The starting design was a 91-residue helical minibinder, modelled against a putative PIN family toxin of a toxin-antitoxin system from the Patescibacteria group, possibly one domain of that protein.

Starting design: SEDELNEQFSEVFKALKEVVSEEVLRELIERYHELQDRLDELPKKFFKVKRSGKGVEEGLEEIAEEYFSIIDELHELLEEAIRVLEEELAQ

Target: MLKAVLDTNVLINGVQDEASYSFRIIKAVIEGKITAVVNRQLQQENRLKTSELIKDQGYKEFLENYYYKTEFIKRYSHENVVEWDEEDNKLIAAALDGGAKFVVTEDRDLLFLGEHKGIRMVTPQEFWRYYQENEEGASSDWQDWMKNLIGK

Predicted complex (target, then binder):
């Protein structure tokens, strides 16, 4: 099962756009198909910012289901990969401590970094495509077959 | 493409949220999710058919037919959502 750390903005933007890849990822976490890893600091930030920014009661309930399904990691390691951005370092630290191979983010500085200690920084779209190809038996053959099927 | 459809749905749902009731919007969104769930199952069906080694051509044909049927249903839903939006804006 894939493990990932989700950037707080992926949660905020994802629940408010039900046609987004971020929404599908959050829903997959709720359904137990993807493991979202959090440590104490990330969990506190997630809850604070979603509480401030999400007012719709249905979306609040959706997020509570998400929080219930997250894998909580008690360890907290310090990472100093991005010297000017402690928030980005928190995401990387959570991934290392939780054994997640992905940080899902829209943050351009993290995406530019690309990879750190085997942890890949990816967009929601990139992560969703990887999940489809590698989860429950999906393969790259599916994408090739689809290209031929639609004539591209 | 699938991505282009999703972008159009995102735009239409955002616009509808401003002009229709939550009940109308939710009904359209839930139908969108049902169709997306069917699409998300197709890679799993593809793998199972390929692993079986028997009836592969028939199984792949069924998946292709299901894919195009779902895409047609998504286009119809998008057209319906756009019509609802246009009617509300026309007053």
């Amino acid at each position: 099962m894939l493990k990932a750390v989700l950037d707080t903005n992926v949660l905020i933007n994802g629940v408010q756009d039900e046609a987004s890849y971020s929404f599908r990822i959050i829903k997959a976490v709720i359904e137990g198909k993807i493991t979202a890893v959090v440590n104490r600091q990330l969990q506190q930030e997630n809850r604070l910012k979603t509480s401030e920014l999400i007012k719709d009661q249905g979306y609040k309930e959706f997020l509570e289901n998400y929080y219930y399904k997250t894998e909580f990691i008690k360890r907290y390691s310090h990472e100093n990969v991005v010297e000017w951005d402690e928030e980005d370092n928190k995401l990387i630290a959570a991934a290392l401590d939780g054994g997640a191979k992905f940080v899902v983010t829209e943050d351009r500085d993290l995406l530019f970094l690309g990879e750190h200690k085997g942890i890949r920084m990816v967009t929601p779209q990139e992560f969703w495509r990887y999940y489809q190809e590698n989860e429950e038996g999906a393969s790259s053959d599916w994408q090739d077959w689809m290209k031929n099927l639609i004539g591209k | 493409s699938e991505d282009e459809l999703n972008e159009q749905f995102s735009e239409v749902f955002k616009a509808l949220k401003e002009v229709v009731s939550e009940e109308v919007l939710r009904e359209l969104i839930e139908r969108y999710h049902e169709l997306q769930d069917r699409l998300d199952e197709l890679p799993k069906k593809f793998f199972k058919v390929k692993r079986s080694g028997k009836g592969v051509e028939e199984g792949l044909e069924e998946i292709a037919e299901e894919y195009f049927s779902i895409i047609d249903e998504l286009h119809e839903l998008l057209e319906e959502a756009i019509r609802v939006l246009e009617e509300e804006l026309a007053q």

The binder's first helix and the early part of its second lay against the target's loop at Asp17 to Ser20 and the helix beyond it. The rest of helix 2, together with helix 3, packed around target Trp142, Trp145 and Leu149. Every structure and effect here came from computation, with no experimental confirmation. Each mutant was compared with its parent, the best design up to that point, and all substitutions were in the binder.

## Lys17 and His33

We began with p.Lys17Tyr/p.His33Phe. Lys17 grazed target Tyr59, while His33 hydrogen-bonded to target Glu18 and packed against it and Phe23. The pair likely disfavored complex formation severely and was dropped. No reliable pose emerged. Phenylalanine cannot supply histidine's hydrogen bond, but either substitution could have been responsible.

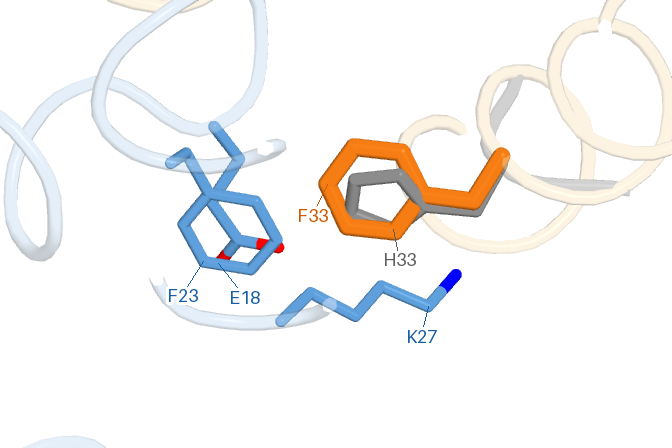
The p.His33Phe substitution overlaid on the parent's pose, old side chain gray, new one orange, and target Glu18, Phe23 and Lys27 blue. Here and below, any dashes link polar atoms that lie close in one sampled model; a bond that most other predictions lack is treated as absent in the text.

## Asp3 and Pro43

In p.Asp3Trp/p.Pro43Tyr, the aspartate had hydrogen-bonded to target Tyr21 and Gln125, and the proline had rested on target Trp142. The binder appeared to bind far less tightly in the prediction, so the parent stayed. The mutant could not be placed with confidence, perhaps because large rings crowded sites that had held small residues.

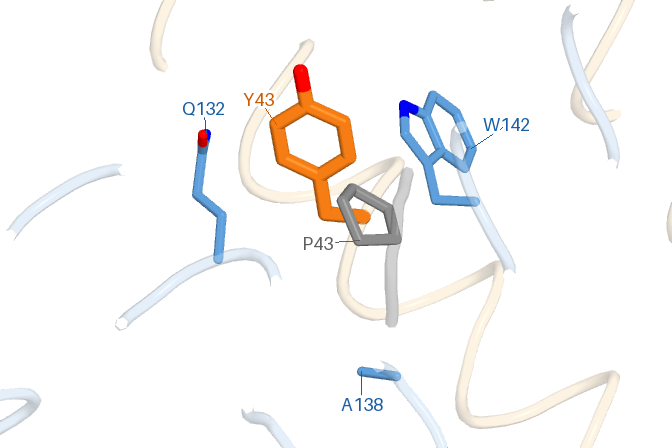
The p.Pro43Tyr substitution beside target Gln132, Ala138 and Trp142.

## Asn6 and Phe47

Next came p.Asn6Pro/p.Phe47Gln. Asn6 brushed target Ala19 and Arg24, and Phe47 lay on target Gly137. In this model, the binder seemed no better or worse at binding, and neither substitution was kept. Pro6 packed on target Tyr21 and Gln47 hydrogen-bonded to the backbone of target Ala138, but Asp3 lost its bond to Tyr21. Gains and losses may have cancelled.

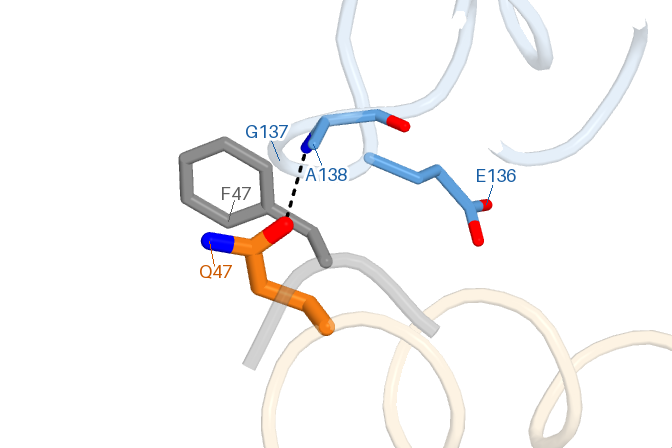
The p.Phe47Gln substitution beside target Glu136, Gly137 and Ala138.

## Glu41 and Pro43

Before p.Glu41Asn/p.Pro43Ala, Glu41 skimmed target Lys33 and Pro43 sat against target Trp142. The pair kept predicted affinity near the parent's baseline and was set aside. Asn41 found no lasting partner, while Ala43 still packed on the tryptophan, suggesting that a small nonpolar side chain sufficed.

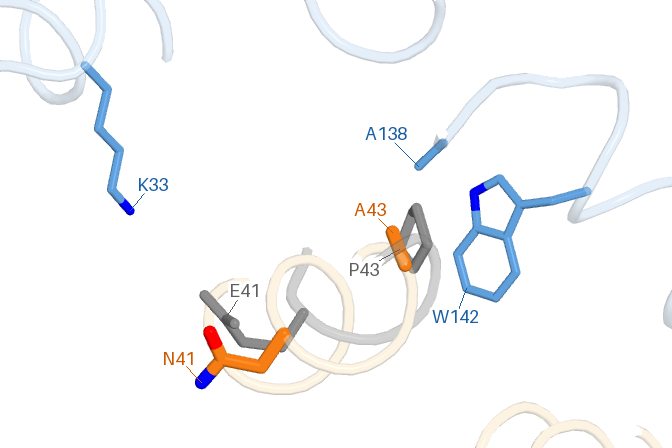
The p.Glu41Asn/p.Pro43Ala substitutions with target Lys33, Ala138 and Trp142.

## Ser10 and Phe68

With p.Ser10Arg/p.Phe68Val, we replaced a serine hydrogen-bonded to target Asp17 and a ring packed on target Leu149. This likely disfavored complex formation strongly, and the parent remained. The pose became uncertain. Arginine may have been too long despite its complementary charge, or valine too short to reach the leucine.

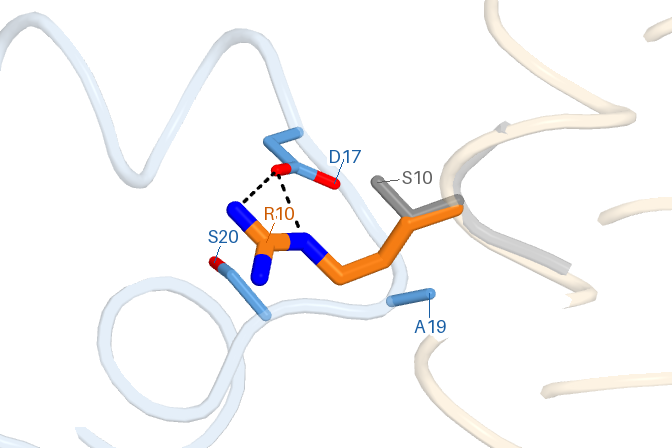
The p.Ser10Arg substitution beside target Asp17, Ala19 and Ser20.

## Glu41

On its own, p.Glu41Asn replaced the glutamate that glanced off target Lys33. The binder was predicted to bind about as tightly, and Glu41 was retained. Asn41 again made no steady contact, so this charge apparently contributed little.

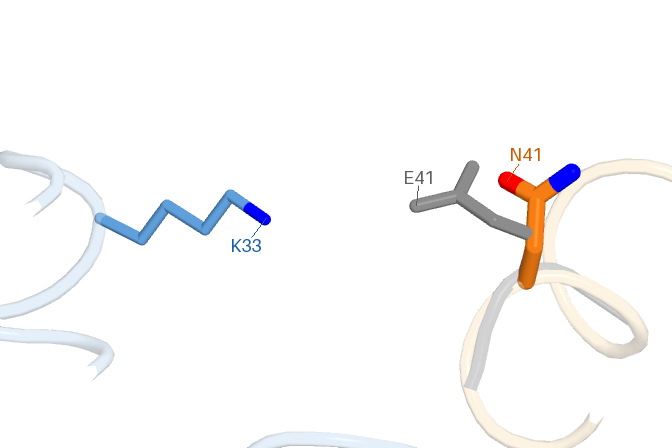
The p.Glu41Asn substitution near target Lys33.

## Lys17 and Asp40

The p.Lys17Leu/p.Asp40Glu mutant altered two light contacts, Lys17 with target Tyr59 and Asp40 with target Arg24, Trp128 and Gln132. In this model, it left the binder much worse at binding and was discarded. There was no dependable pose, and such faint original contacts did not explain the loss.

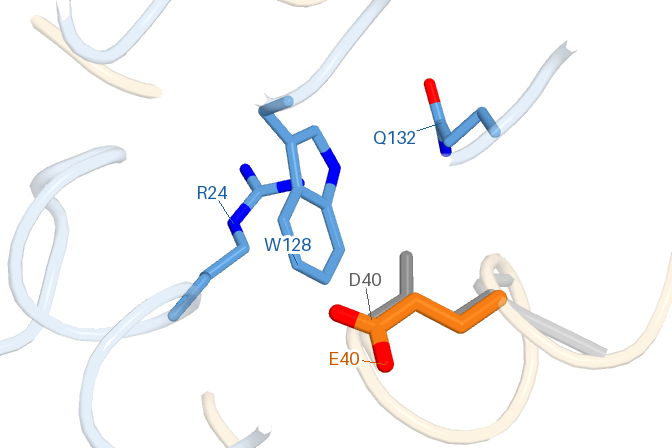
The p.Asp40Glu substitution overlaid on the parent's pose, with target Arg24, Trp128 and Gln132.

## Glu30 and Gln36

In p.Glu30Asn/p.Gln36Met, Glu30 had no regular target partner and Gln36 had hydrogen-bonded to target Arg24. The pair raised predicted affinity above baseline and became the parent. Asn30 stayed clear of the target and Met36 only brushed Arg24, which now formed a salt bridge with binder Glu2. Freeing the arginine for a charged partner may have helped, though neither substitution was tested alone.

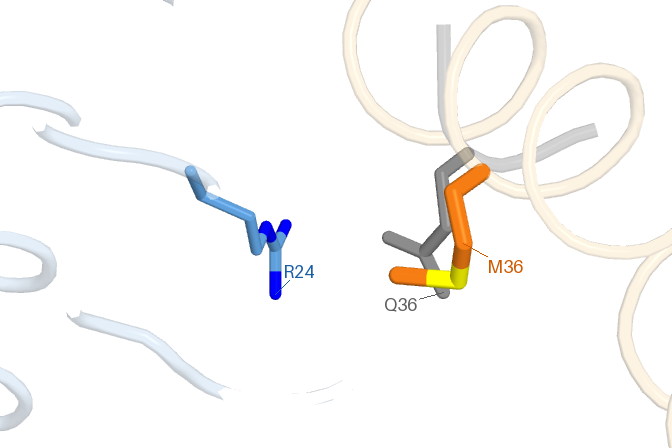
The p.Gln36Met substitution beside target Arg24.

## Asp72

The p.Asp72Lys substitution reversed a helix 3 charge that had no steady target contact. It likely left complex formation essentially unaffected and was not kept. Lys72 also stayed out of the interface, which probably explained the indifference.

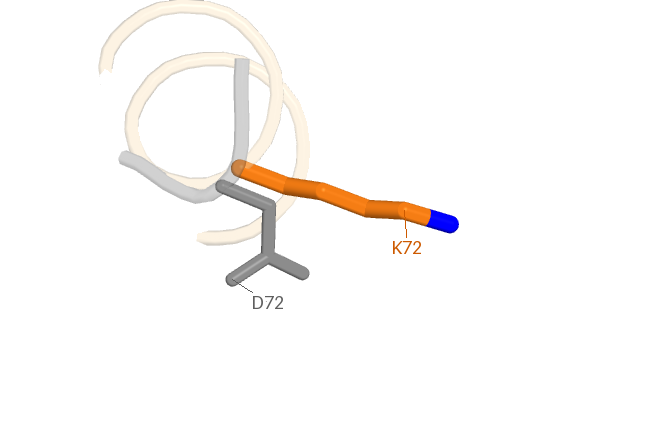
The p.Asp72Lys substitution, with no target residue close enough to draw.

## His33 and Lys44

For p.His33Tyr/p.Lys44Glu, the original histidine hydrogen-bonded to target Glu18 and packed on it and Phe23, while the lysine leaned on target Glu136. The binder was predicted to bind much less tightly, and the parent stood. No convincing pose remained. Tyrosine may have fitted poorly, or Glu44 may have been repelled by the target's nearby acids.

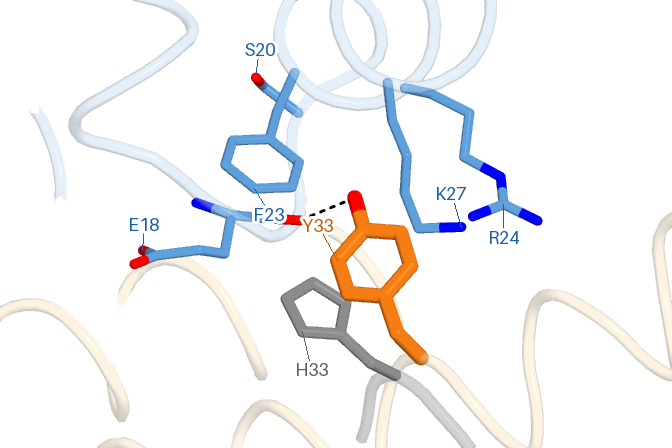
The p.His33Tyr substitution with target Glu18, Ser20, Phe23, Arg24 and Lys27.

## Tyr32

With p.Tyr32Arg, we replaced a helix 2 ring that packed on target Ala19. In this model, the binder became far worse at binding, so Tyr32 stayed. Arg32 still touched the alanine and added a salt bridge to target Asp17, but binder Glu2 lost target Arg24, and binder Asp3 lost target Tyr21 and Gln125. The new bridge seemed to come at the cost of helix 1's anchoring.

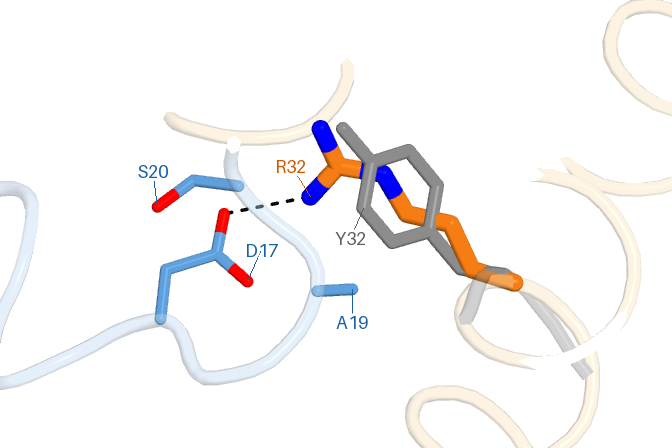
The p.Tyr32Arg substitution with target Asp17, Ala19 and Ser20, the parent overlaid on the new pose.

## Asn6 and Glu58

Before p.Asn6Val/p.Glu58Ala, Asn6 lightly touched target Ala19, Tyr21 and Arg24, and Glu58 had no lasting target contact. Predicted affinity rose over the parent's, and both were carried forward. Val6 packed on Tyr21, while Ala58 remained uninvolved. Binder Asp3 gained a salt bridge to target Arg129, and binder Phe13 and Tyr32 gained contacts with Ala19. Valine may have seated helix 1 better, but proline had also reached Tyr21 in a mutant with no net gain, so the credit remained shared.

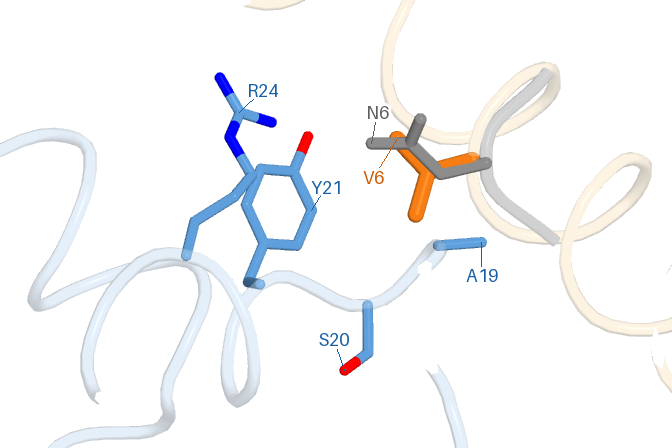
The p.Asn6Val substitution among target Ala19, Ser20, Tyr21 and Arg24.

## Asp3 and His33

In p.Asp3Glu/p.His33Asn, Asp3 had bonded to target Tyr21, Gln125 and Arg129, and His33 had packed on target Glu18 and Phe23. The pair likely disfavored complex formation heavily and was dropped. Glu3 kept Gln125 and Arg129 but lost Tyr21, while Asn33 merely grazed target Glu18 and Arg24. Retaining charge and polarity was apparently insufficient without the original shapes.

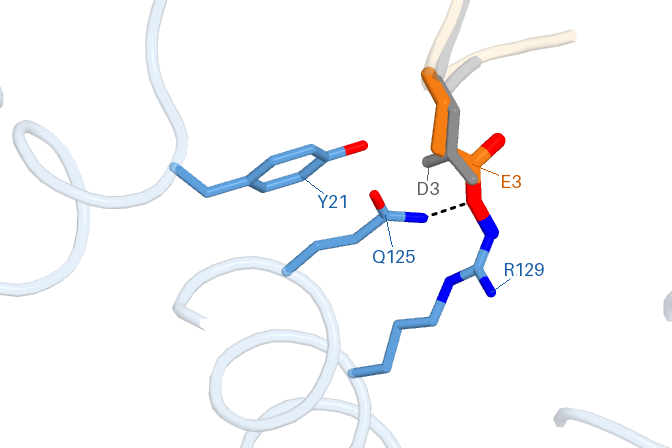
The p.Asp3Glu substitution with target Tyr21, Gln125 and Arg129.

## Lys44

The p.Lys44Phe substitution removed a lysine that bridged to target Glu135 but also sat near the like charge of target Lys33. The binder was predicted to bind more tightly, and this became the parent. Phe44 packed on target Tyr131, binder Met36 settled onto target Arg24, and binder Phe47 reached target Asp141. Aromatic packing and relief of repulsion probably outweighed the lost salt bridge.

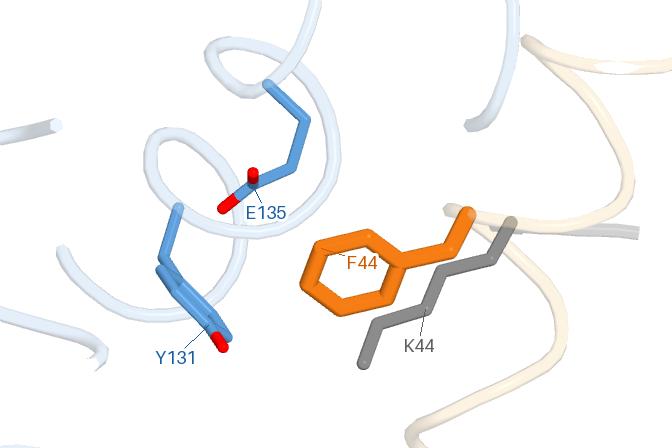
The p.Lys44Phe substitution with target Tyr131 and Glu135.

## Asp3 and Asp40

Two aspartates changed in p.Asp3Ser/p.Asp40Phe. Asp3 hydrogen-bonded to target Tyr21 and Gln125, while Asp40 bridged to target Arg24 and packed on Trp128. In this model, the binder was left worse at binding, and both aspartates stayed. Ser3 scarcely reached its partners. Phe40 packed on target Arg24, Trp128 and Gln132, its backbone hydrogen-bonding to the last, but Arg24 traded its bridges to binder Glu2 and Asp40 for one to Asp37. The added packing apparently did not repay the polar losses.

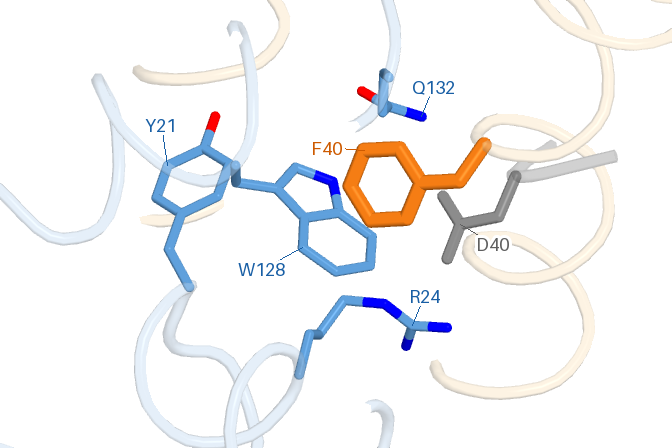
The p.Asp40Phe substitution with target Tyr21, Arg24, Trp128 and Gln132.

## Pro43

With p.Pro43Glu, we replaced a proline lying against target Gln132 and Trp142. Predicted affinity fell below baseline, and the parent remained. Glu43 kept both contacts and hydrogen-bonded to Gln132, but the pose shifted, with binder Leu42 leaving Trp142 and binder Phe46 leaving target Asp141. Since alanine had been tolerated, length or charge seemed the likelier problem than losing proline's ring.

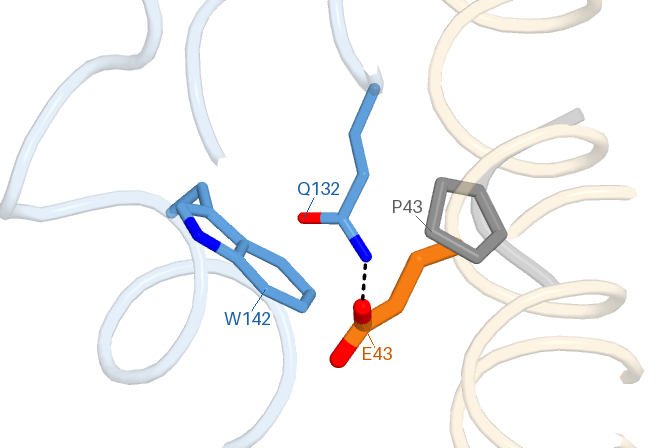
The p.Pro43Glu substitution with target Gln132 and Trp142.

## Val19

The p.Val19Ile substitution enlarged a helix 1 residue with no regular target contact. It likely made little difference to complex formation and was not adopted. Ile19 also lacked a target partner, so its extra carbon presumably had nothing to offer the interface.

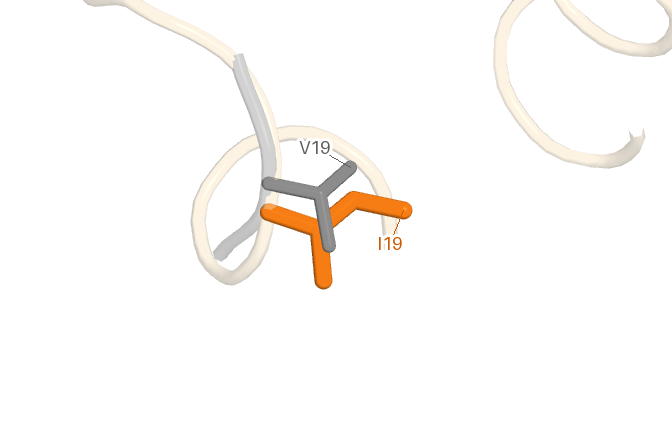
The p.Val19Ile substitution, with no target residue within drawing distance.

## Phe9 and Phe47

In p.Phe9Ile/p.Phe47Leu, Phe9 had brushed target Ala19, and Phe47 had packed on target Glu133, Asp141 and Trp142. The binder was predicted to bind far less tightly, and the parent stayed. Ile9 lost contact, Leu47 lay on target Gly137 instead, and binder Val6 left target Tyr21. Either ring may have mattered, although glutamine at 47 had been tolerated in an earlier background, where Phe47 was less engaged.

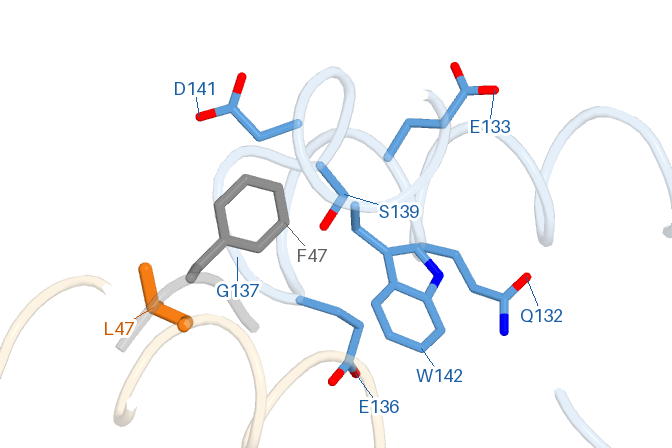
The p.Phe47Leu substitution with target Gln132, Glu133, Glu136, Gly137, Ser139, Asp141 and Trp142.

## What the predictions favored

The best design carried p.Asn6Val/p.Glu30Asn/p.Gln36Met/p.Lys44Phe/p.Glu58Ala. Its interface was confidently modelled, and it was predicted to bind far better than the starting design.

Final design: SEDELVEQFSEVFKALKEVVSEEVLRELINRYHELMDRLDELPFKFFKVKRSGKGVEAGLEEIAEEYFSIIDELHELLEEAIRVLEEELAQ

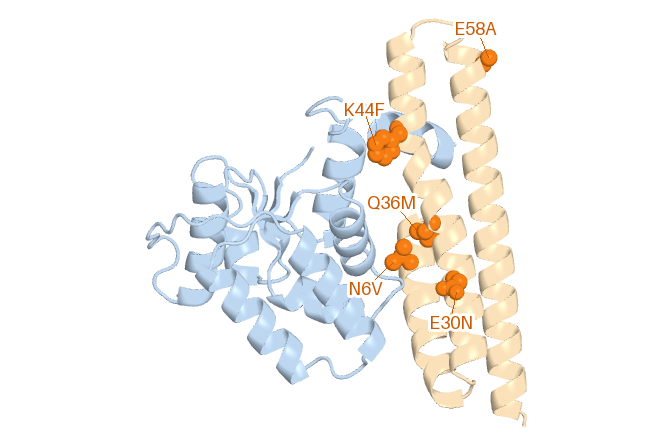
The final complex, target pale blue and binder pale orange, with side chains that differ from the start as orange spheres.

The predictions favored a binder holding two regions. Around the target's loop and Arg24, they favored acids at binder positions 2, 3 and 40, a small hydrogen-bonding residue at 10, tyrosine at 32 and histidine at 33. Nonpolar Val6 and Met36 suited target Tyr21 and Arg24. Most of these preferences came from paired substitutions and remained tentative.

Around target Tyr131, Trp142, Trp145 and Leu149, they favored hydrophobic packing: a compact residue at binder position 43, phenylalanine at 44 and perhaps 47, and the largely untested surface of Leu42, Phe46 and helix 3. The changes to avoid were arginine at 32, glutamate at 43 and, less certainly, any replacement of Asp3 or His33. In these models, a new salt bridge or hydrogen bond was a poor trade when it unseated the contacts already holding the binder.